# An antibody Fv against a bacterial PIN domain-containing protein

The target is a bacterial PIN domain-containing protein: MQNVALIDSGPVVALFNTNDRFHKSTYKFIKSYKGSLFSSWPVVTEVVYLLSFSIDAQSDFLEWIERGSIQILDIQLEDLRYIKTRMKKYSDLSMDLADASLMCIAERQGIERIISIDSDFSIYKTLKGKFLQNLLKV

The starting Fv has these heavy and light variable domains: VH: EVTLKESGPALVKPTQTLTLTCTFSGFSASRATTEAGWIRQPPGKALEWLANIDVVDDKYYNPSLKNRLTISKDTSKNQVVLTMTNMDPVDTATYYCARVTLIDDVVWGQGTMVTVSS VL: DIQMTQSPSSLSASVGDRVTITCLASEDLYNRLAWYQQKPGKAPKLLIYAADRLDSGVPSRFSGSGSGTDYTLTISSLQPEDFATYYCQQYVSDVWTFGGGTKVEIK

A model of the two together, with the target as the first chain:
């Protein structure tokens, strides 16, 4: 699968919040990005929470998913062993479920690229000891 | 429900400047993912894109008409404005505004017929 | 600029016919292609976005297909209300480009 990337909560919140410090740079990046985007339901839940200041922003985000701009992948019960192990490993960075779910999907789907504002993805490693390549320069 | 309404003169004389206003209802022109634009259609002919303005106020113009067009957004009035200078009878057309979002949602106005004649 | 070549420019068909309209782009659109239906005196109506996704309320007899530079609109069984002009449009670039249109007429 060529030209695919994961997307984290930070860029999505920045895209749908005009007051976000990274709104302009994220909008321009997403508009020009021509590959496929993947994320997780934990990330969706986190974004909806962080957009709670505006039902319109929440609705626009959910419409963006519904119309197919980003594919949301499930986390299964058998993934919890991986997720628990990674959250314990990165507990000093307070790795949350959203971050762990993206690492899980990266391992499962063989995805090597991520769109994130968060510097913690420069620290998280796959089981093979590799970093995801962050495509967003902020 | 999102609607767009074009307003402006129905009749313009050659050489005059046309100003068209698109007013959004049920949706804010300042919304984070909204791009707006103008398209025209001469009677019996194909659609022709004129200009658009994106979320961050970058402006894009049809190259063949670039010197004659100006697009702007007035978020306080929930409007997008097109100005076209030096009108000519060949510019007689129905002028539409449209809103496009990053979510590929497209809404067109009803259009306004502009006739250019002496 | 991306050039859009739409064919045929017109066609005649009977109710019940399968109709195919093609749109060729000068470069890859990455599925950022829309199809519109326009009836005389009306604004264009979105049918298909993202190359193959039906807009809300569009009958299932309409379908979009293709990738890269080659895209197709298909009407599986033409109905009387489908006699109209159809346009493709790319939205990959900051310059929106429409195809020249295909007029579908009753035979």
């Amino acid at each position: 699968m060529q030209n695919v990337a994961l997307i984290d909560s930070g860029p999505v919140v920045a895209l749908f919040n005009t007051n976000d410090r990274f709104h302009k740079s994220t909008y321009k990046f997403i508009k020009s990005y021509k590959g496929s985007l993947f994320s997780s339901w934990p990330v969706v839940t986190e974004v909806v929470y962080l957009l709670s200041f505006s039902i319109d922003a929440q609705s626009d985000f959910l419409e963006w998913i519904e119309r197919g701009s980003i594919q949301i992948l499930d986390i299964q019960l058998e993934d919890l062993r991986y997720i628990k192990t990674r959250m314990k490993k990165y507990s000093d960075l307070s790795m949350d479920l959203a971050d762990a779910s993206l690492m899980c999907i990266a391992e499962r789907q063989g995805i090597e690229r991520i769109i994130s504002i968060d510097s913690d993805f420069s620290i998280y490693k796959t089981l093979k000891g590799k970093f995801l390549q962050n495509l967003l320069k902020v | 429900e999102v609607t767009l309404k074009e307003s402006g003169p129905a009749l313009v004389k050659p050489t005059q400047t046309l100003t068209l206003t698109c007013t959004f209802s049920g949706f804010s022109a300042s919304r984070a993912t909204t791009e707006a634009g103008w398209i025209r259609q001469p009677p019996g002919k194909a659609l022709e894109w004129l200009a658009n303005i994106d979320v961050v106020d970058d402006k894009y113009y049809n190259p063949s008409l670039k010197n004659r067009l100006t697009i702007s957004k007035d978020t306080s009035k929930n409007q997008v404005v097109l100005t076209m200078t030096n009108m000519d009878p060949v510019d007689t057309a129905t002028y539409y505004c449209a809103r496009v979002t990053l979510i590929d949602d497209v809404v067109w106005g009803q259009g306004t017929m502009v006739t250019v004649s002496s | 600029d991306i050039q859009m070549t739409q064919s045929p420019s017109s066609l005649s068909a009977s109710v019940g016919d399968r109709v195919t309209i093609t749109c060729l782009a000068s470069e890859d659109l990455y599925n950022r292609l829309a199809w519109y239906q326009q009836k005389p005196g009306k604004a264009p109506k979105l049918l298909i976005y993202a190359a193959d996704r039906l807009d809300s309320g569009v009958p299932s007899r309409f379908s979009g297909s293709g990738s890269g530079t080659d895209y197709t609109l298909t009407i599986s069984s033409l109905q009387p209300e489908d006699f109209a002009t159809y346009y493709c449009q790319q939205y990959v670039s900051d310059v929106w480009t429409f195809g020249g249109g295909t007029k579908v007429e009753i035979k």

The site is largely helical. It combines aromatic residues (F16, Y27, W64) with lysines (K24, K28, K31, K34), acidic residues (D56, D60, E63) and the arginine R67.

Binder residues are labelled heavy or light, and residues without a chain label belong to the target. Numbering runs sequentially along each chain and follows no antibody scheme. All structures are predicted, and effects on binding are judged from computed interface scores, not measured. Each variant is compared with the baseline, the best design up to that point.

## 1. Light chain, Y to W at position 49

Predicted affinity falls when W replaces this framework Y. Light Y49 rests against R67, whereas the larger indole only grazes it. The salt bridge from light D55 to R67 and the packing of heavy L102 on K31 also disappear. Heavy D58 gains a salt bridge to K24, which apparently does not compensate.

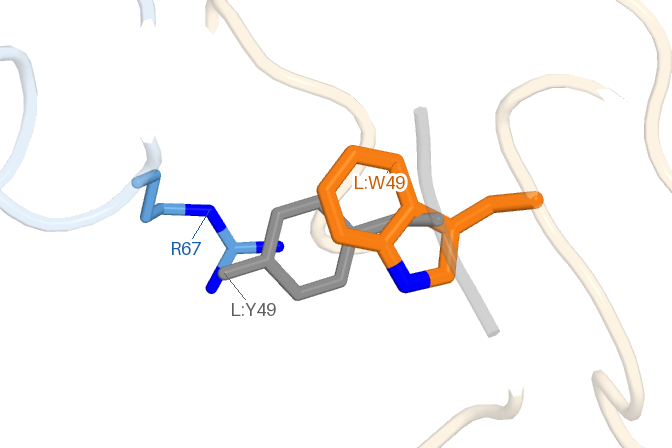
Light Y to W at position 49 is shown beside R67, with the old side chain gray, the new one orange and the target blue. Only one of the repeated predictions is pictured each time, with dashes for its possible hydrogen bonds; the text counts only contacts that most of the models share.

## 2. Heavy chain, V to Y at position 55

The variant with Y in place of this CDR-H2 V is predicted to bind more weakly. Heavy V55 touches Y27, and the new ring keeps that contact while reaching T18 and H23. The contacts do not explain the decline, but they show that a wider footprint need not score better.

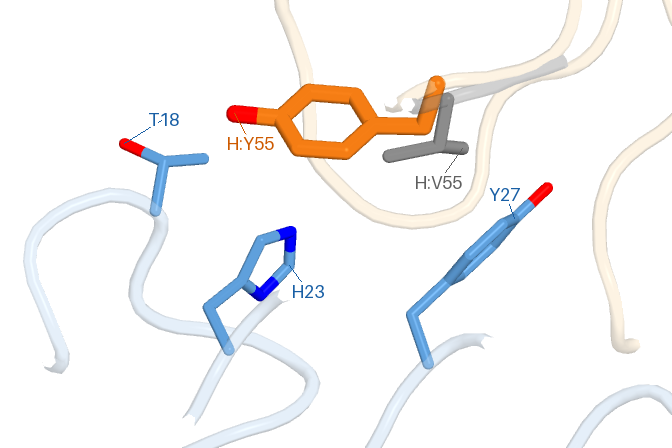
Heavy V to Y at position 55 is shown with target T18, H23 and Y27.

## 3. Heavy chain, E to D at position 35

Shortening E to D in CDR-H1 is predicted to be harmless. Either carboxylate forms a salt bridge with K31, and heavy D35 also hydrogen-bonds to Y27. The shorter side chain seems to have enough reach but brings no clear advantage, so the baseline keeps E.

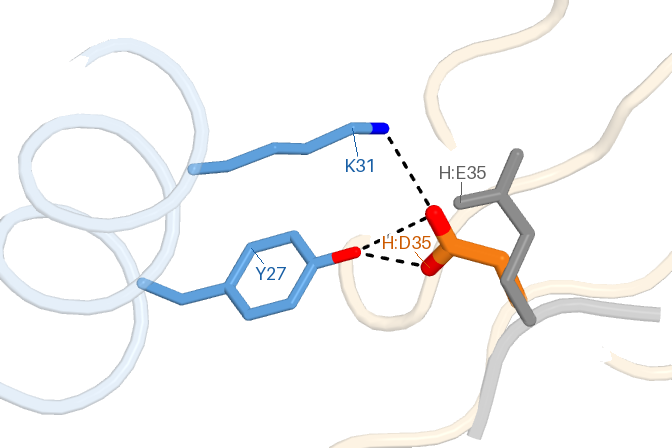
Heavy E to D at position 35 appears with target Y27 and K31.

## 4. Heavy chain, E to W at position 35

Placing W at the same position is predicted to be harmful. The indole lies against K31, but the salt bridge is gone. Since D is tolerated, a likely reading is that packing alone cannot replace a polar interaction here, although bulk may also matter.

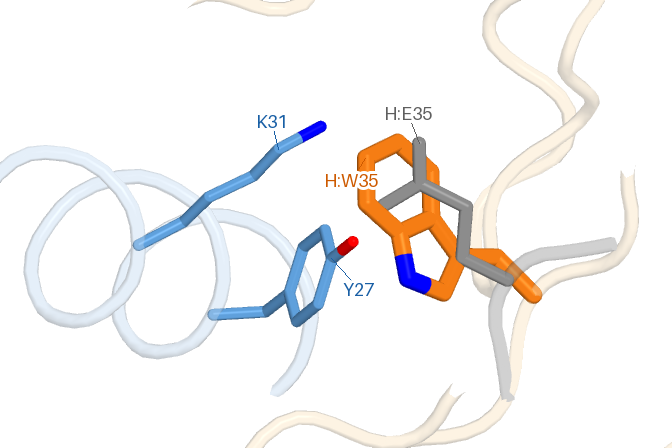
Heavy E to W at position 35 appears with target Y27 and K31.

## 5. Light chain, Y to I at position 49

With I in place of the framework Y, predicted affinity decreases. The shorter, branched side chain makes no lasting contact with R67. Heavy D105 gains a salt bridge to that arginine, while heavy D104 loses its backbone hydrogen bond to it. Hydrophobic character alone appears insufficient to replace the ring.

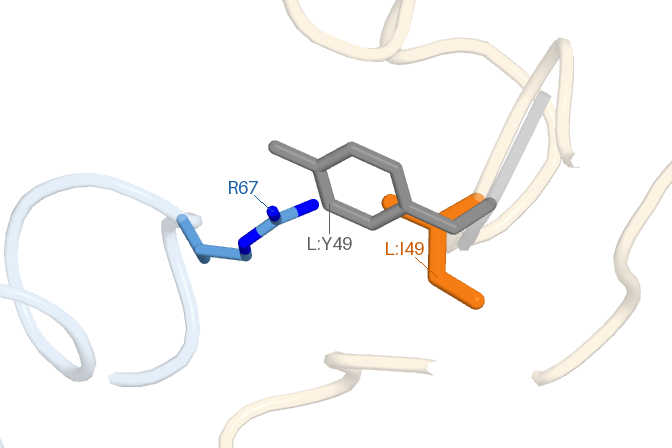
Light Y to I at position 49 is drawn with target R67.

## 6. Light chain, Y to G at position 49

The variant carrying G here is inferior by the score. Removing the side chain removes its packing against R67, and light R53 now lies close to that arginine, where their positive charges may repel. Taken together, W, I and G suggest that Y has a shape well suited to supporting R67.

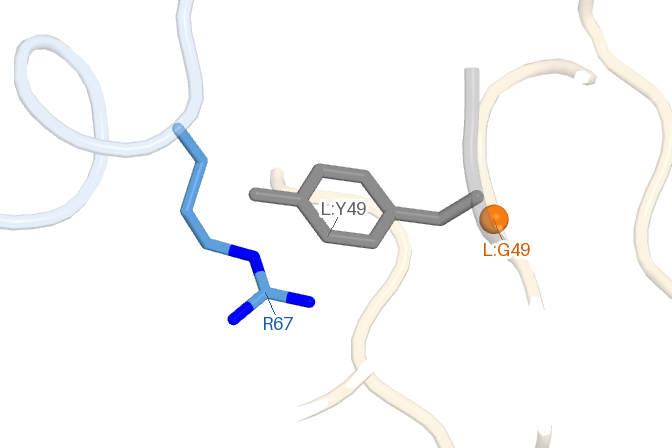
Light Y to G at position 49 is drawn with target R67.

## 7. Heavy chain, R to L at position 31

Exchanging R for L in CDR-H1 lowers predicted affinity. Heavy R31 forms salt bridges with D56 and D60, lies against D56 and hydrogen-bonds to its backbone. The shorter, uncharged leucine retains none of these interactions.

The losses extend to heavy A32 with F16, and to heavy D54 and heavy L102 with K31. The arginine probably both complements the acidic patch and helps seat the neighbouring loops.

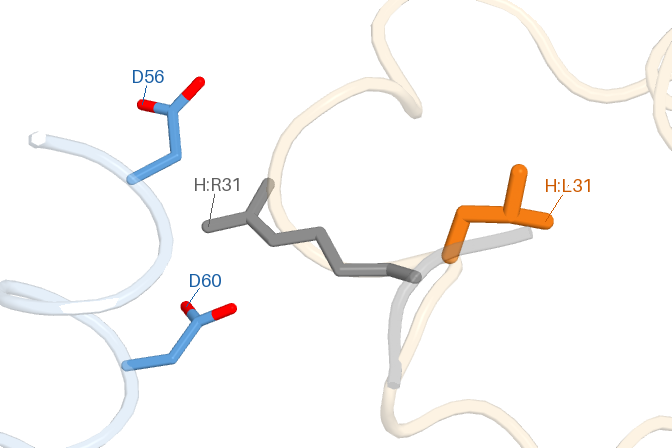
Heavy R to L at position 31 is shown with target D56 and D60.

## 8. Heavy chain, V to Y at position 100

Predicted affinity rises with Y in place of V in CDR-H3, and this variant becomes the baseline. Neither residue contacts the target consistently, but light Y49 gains a hydrogen bond to the backbone of R67. The benefit may therefore be indirect, with the larger side chain adjusting how the loop and the light chain sit together.

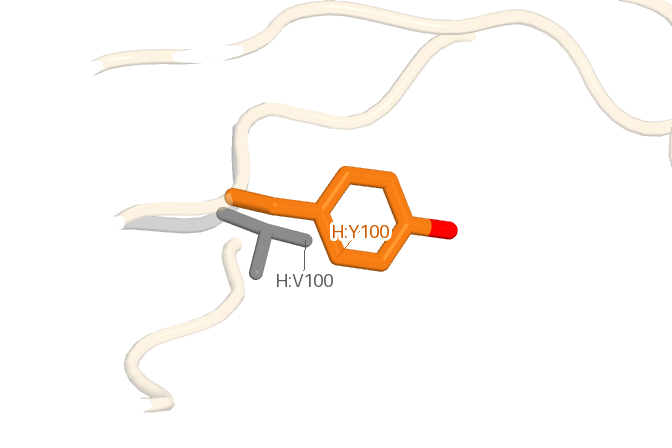
Heavy V to Y at position 100 is shown with no target residue near enough to draw.

## 9. Light chain, D to G at position 55

Replacing D with G in CDR-L2 is predicted to weaken binding. Light D55 pairs its carboxylate with the guanidinium of R67, and glycine offers no equivalent. No other contact changes, which points to the lost salt bridge as the cause, though added backbone flexibility could contribute.

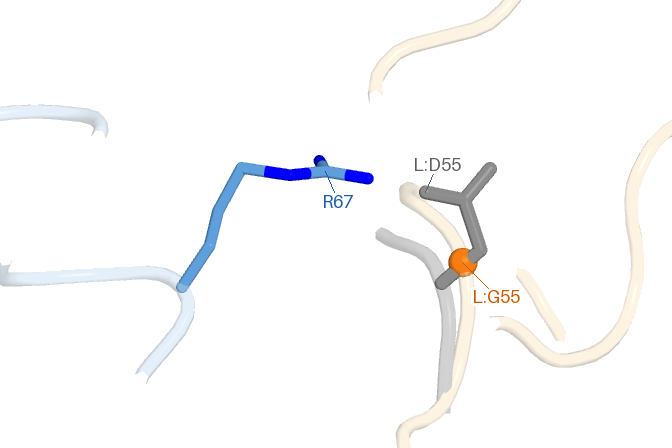
Light D to G at position 55 appears with target R67.

## 10. Light chain, Y to W at position 30

Predicted affinity holds roughly steady when this CDR-L1 Y becomes W, and the baseline keeps Y. Both rings lie against K34. The indole also reaches N3, while light D94 loses its salt bridge to K31. Either aromatic seems able to accommodate the lysine's aliphatic stem.

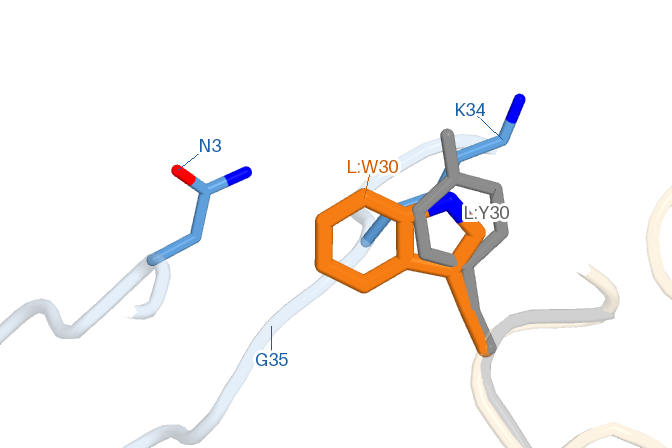
Light Y to W at position 30 is drawn with target N3, K34 and G35.

## 11. Heavy chain, D to Q at position 104

The variant with Q for D in CDR-H3 is predicted to bind more tightly and becomes the baseline, retaining heavy Y100. Both residues hydrogen-bond to R67 through their own backbone. Elsewhere, packing is lost between heavy T33 and L15 and between light R53 and G68, so the contacts do not account for the gain. One possibility is that a less negative loop sits more comfortably near the target's acidic residues.

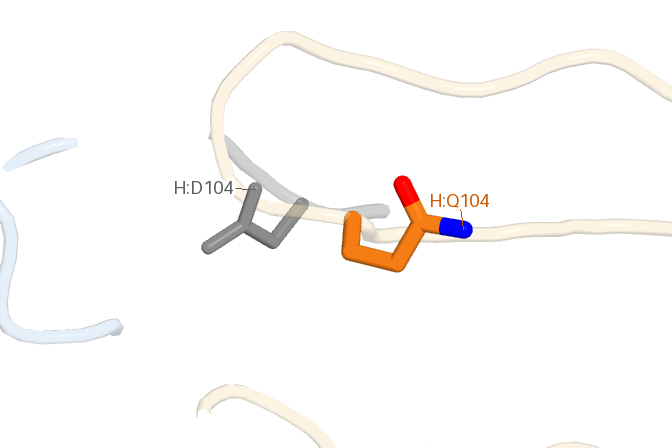
Heavy D to Q at position 104 is shown with no target residue close enough to include.

## 12. Heavy chain, S to H at position 30

Substituting H for S in CDR-H1 leaves the score about the same, and the substitution is not kept. Heavy S30 only brushes T18, and the histidine finds no stable partner. The position appears peripheral, even though it adjoins heavy R31.

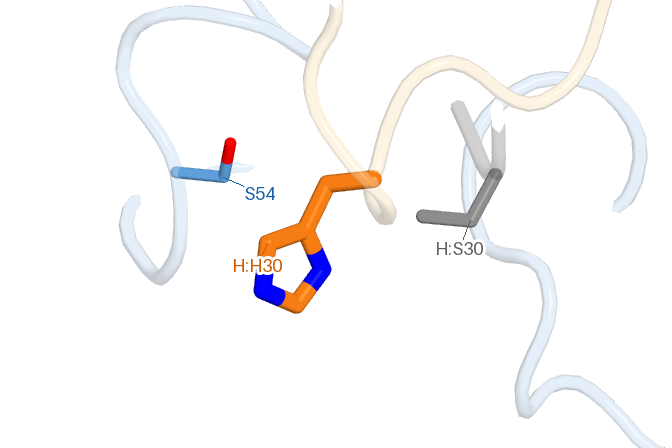
Heavy S to H at position 30 is shown with target S54, with the old binder superimposed on the new pose.

## 13. Heavy chain, D to T at position 54

Changing D to T in CDR-H2 is predicted to be harmless, and the baseline stands. Threonine preserves the packing against Y27 but gives up the salt bridge to K31, while heavy T33 gains contact with D60. This charge may be dispensable because other acidic binder residues lie near K31.

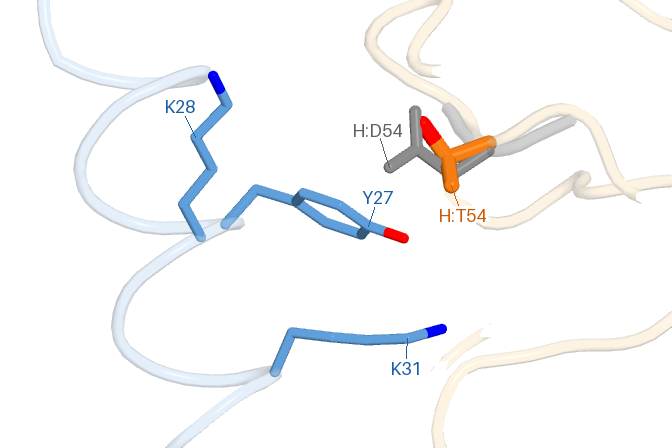
Heavy D to T at position 54 appears with target Y27, K28 and K31.

## 14. Heavy chain, E to Y at position 35

With Y replacing E, predicted affinity is essentially unchanged, so E stays. In the current baseline, heavy E35 hydrogen-bonds to Y27. The tyrosine instead lies against K31 and hydrogen-bonds to it, while heavy D54 takes up a hydrogen bond to Y27 and heavy T33 meets L15.

Although D and W are assessed on an earlier baseline, the series suggests that a polar contact with Y27 or K31 matters more here than negative charge itself.

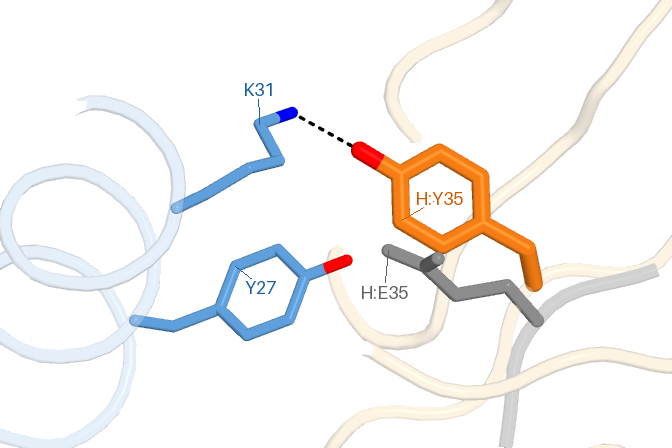
Heavy E to Y at position 35 is drawn with target Y27 and K31.

## 15. Heavy chain, I to A at position 103

Predicted affinity increases when I is trimmed to A in CDR-H3, and the substitution joins the baseline. Heavy I103 contacts E63, W64 and R67. Alanine gives up E63, keeps W64 and R67, and makes a backbone hydrogen bond to R67 that is present in the starting design but absent from the preceding baseline.

Light R53 also regains G68, while heavy D54 loses its salt bridge to K31. The smaller side chain plausibly lets the loop backbone settle better against the helix.

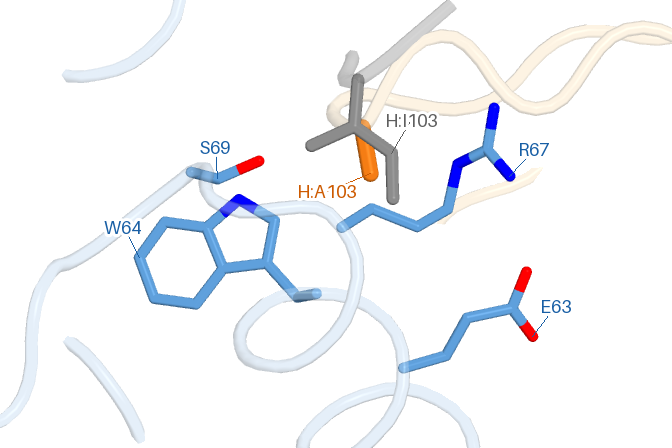
Heavy I to A at position 103 is shown with target E63, W64, R67 and S69.

## 16. Heavy chain, D to G at position 58

The variant with G for D in CDR-H2 scores about level with the baseline and is not adopted. K28 loses its salt bridges to heavy D58 and heavy D54 and its hydrogen bond to heavy Y60. At K31, heavy D54 replaces light D94 as a partner, and heavy T33 gains contact with L15. The K28 network may contribute little, or the new contacts may offset its loss.

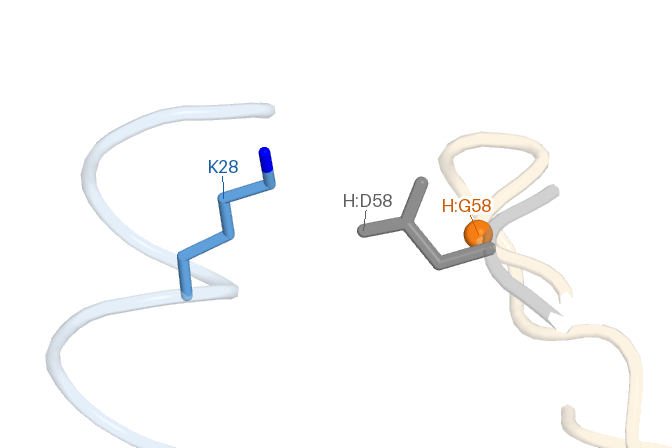
Heavy D to G at position 58 appears with target K28.

## The best design and what the target favors

The best design comes from variant 15 and carries three heavy-chain substitutions, all in CDR-H3: V to Y at position 100, I to A at position 103 and D to Q at position 104. It is far superior to the start by the score, and its interface is predicted with confidence.

Its sequence is: VH: EVTLKESGPALVKPTQTLTLTCTFSGFSASRATTEAGWIRQPPGKALEWLANIDVVDDKYYNPSLKNRLTISKDTSKNQVVLTMTNMDPVDTATYYCARYTLAQDVVWGQGTMVTVSS VL: DIQMTQSPSSLSASVGDRVTITCLASEDLYNRLAWYQQKPGKAPKLLIYAADRLDSGVPSRFSGSGSGTDYTLTISSLQPEDFATYYCQQYVSDVWTFGGGTKVEIK

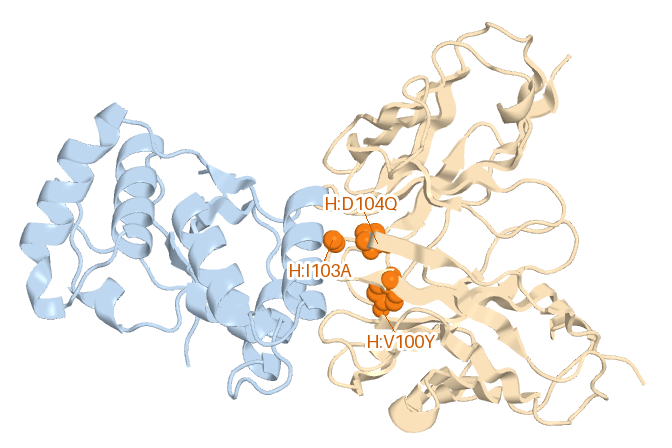
The final complex is shown with the target pale blue, the binder pale orange and the side chains that differ from the start as orange spheres.

The predictions favor a binder that surrounds R67, with a tyrosine ring at light 49, a carboxylate at light 55 and backbone hydrogen bonds from heavy 103 and 104. Within CDR-H3 they prefer small A at heavy 103, neutral Q at heavy 104 and Y at heavy 100, which seems to act indirectly. They also favor R at heavy 31, facing D56 and D60, and a side chain at heavy 35 that makes a polar contact with Y27 or K31.

Packing by heavy A32 and heavy T33 on F16, and by heavy L102 on L15, Y27 and K31, is part of the modelled interface, but no variant tests those residues directly. Light 30 and heavy 30, 54 and 58 each tolerate the substitution tried.

The predictions argue against W, I or G at light 49, G at light 55, L at heavy 31, W at heavy 35 and Y at heavy 55. On this surface, they favor well-placed polar groups and a close fit around R67 over simply enlarging the side chains that touch the target.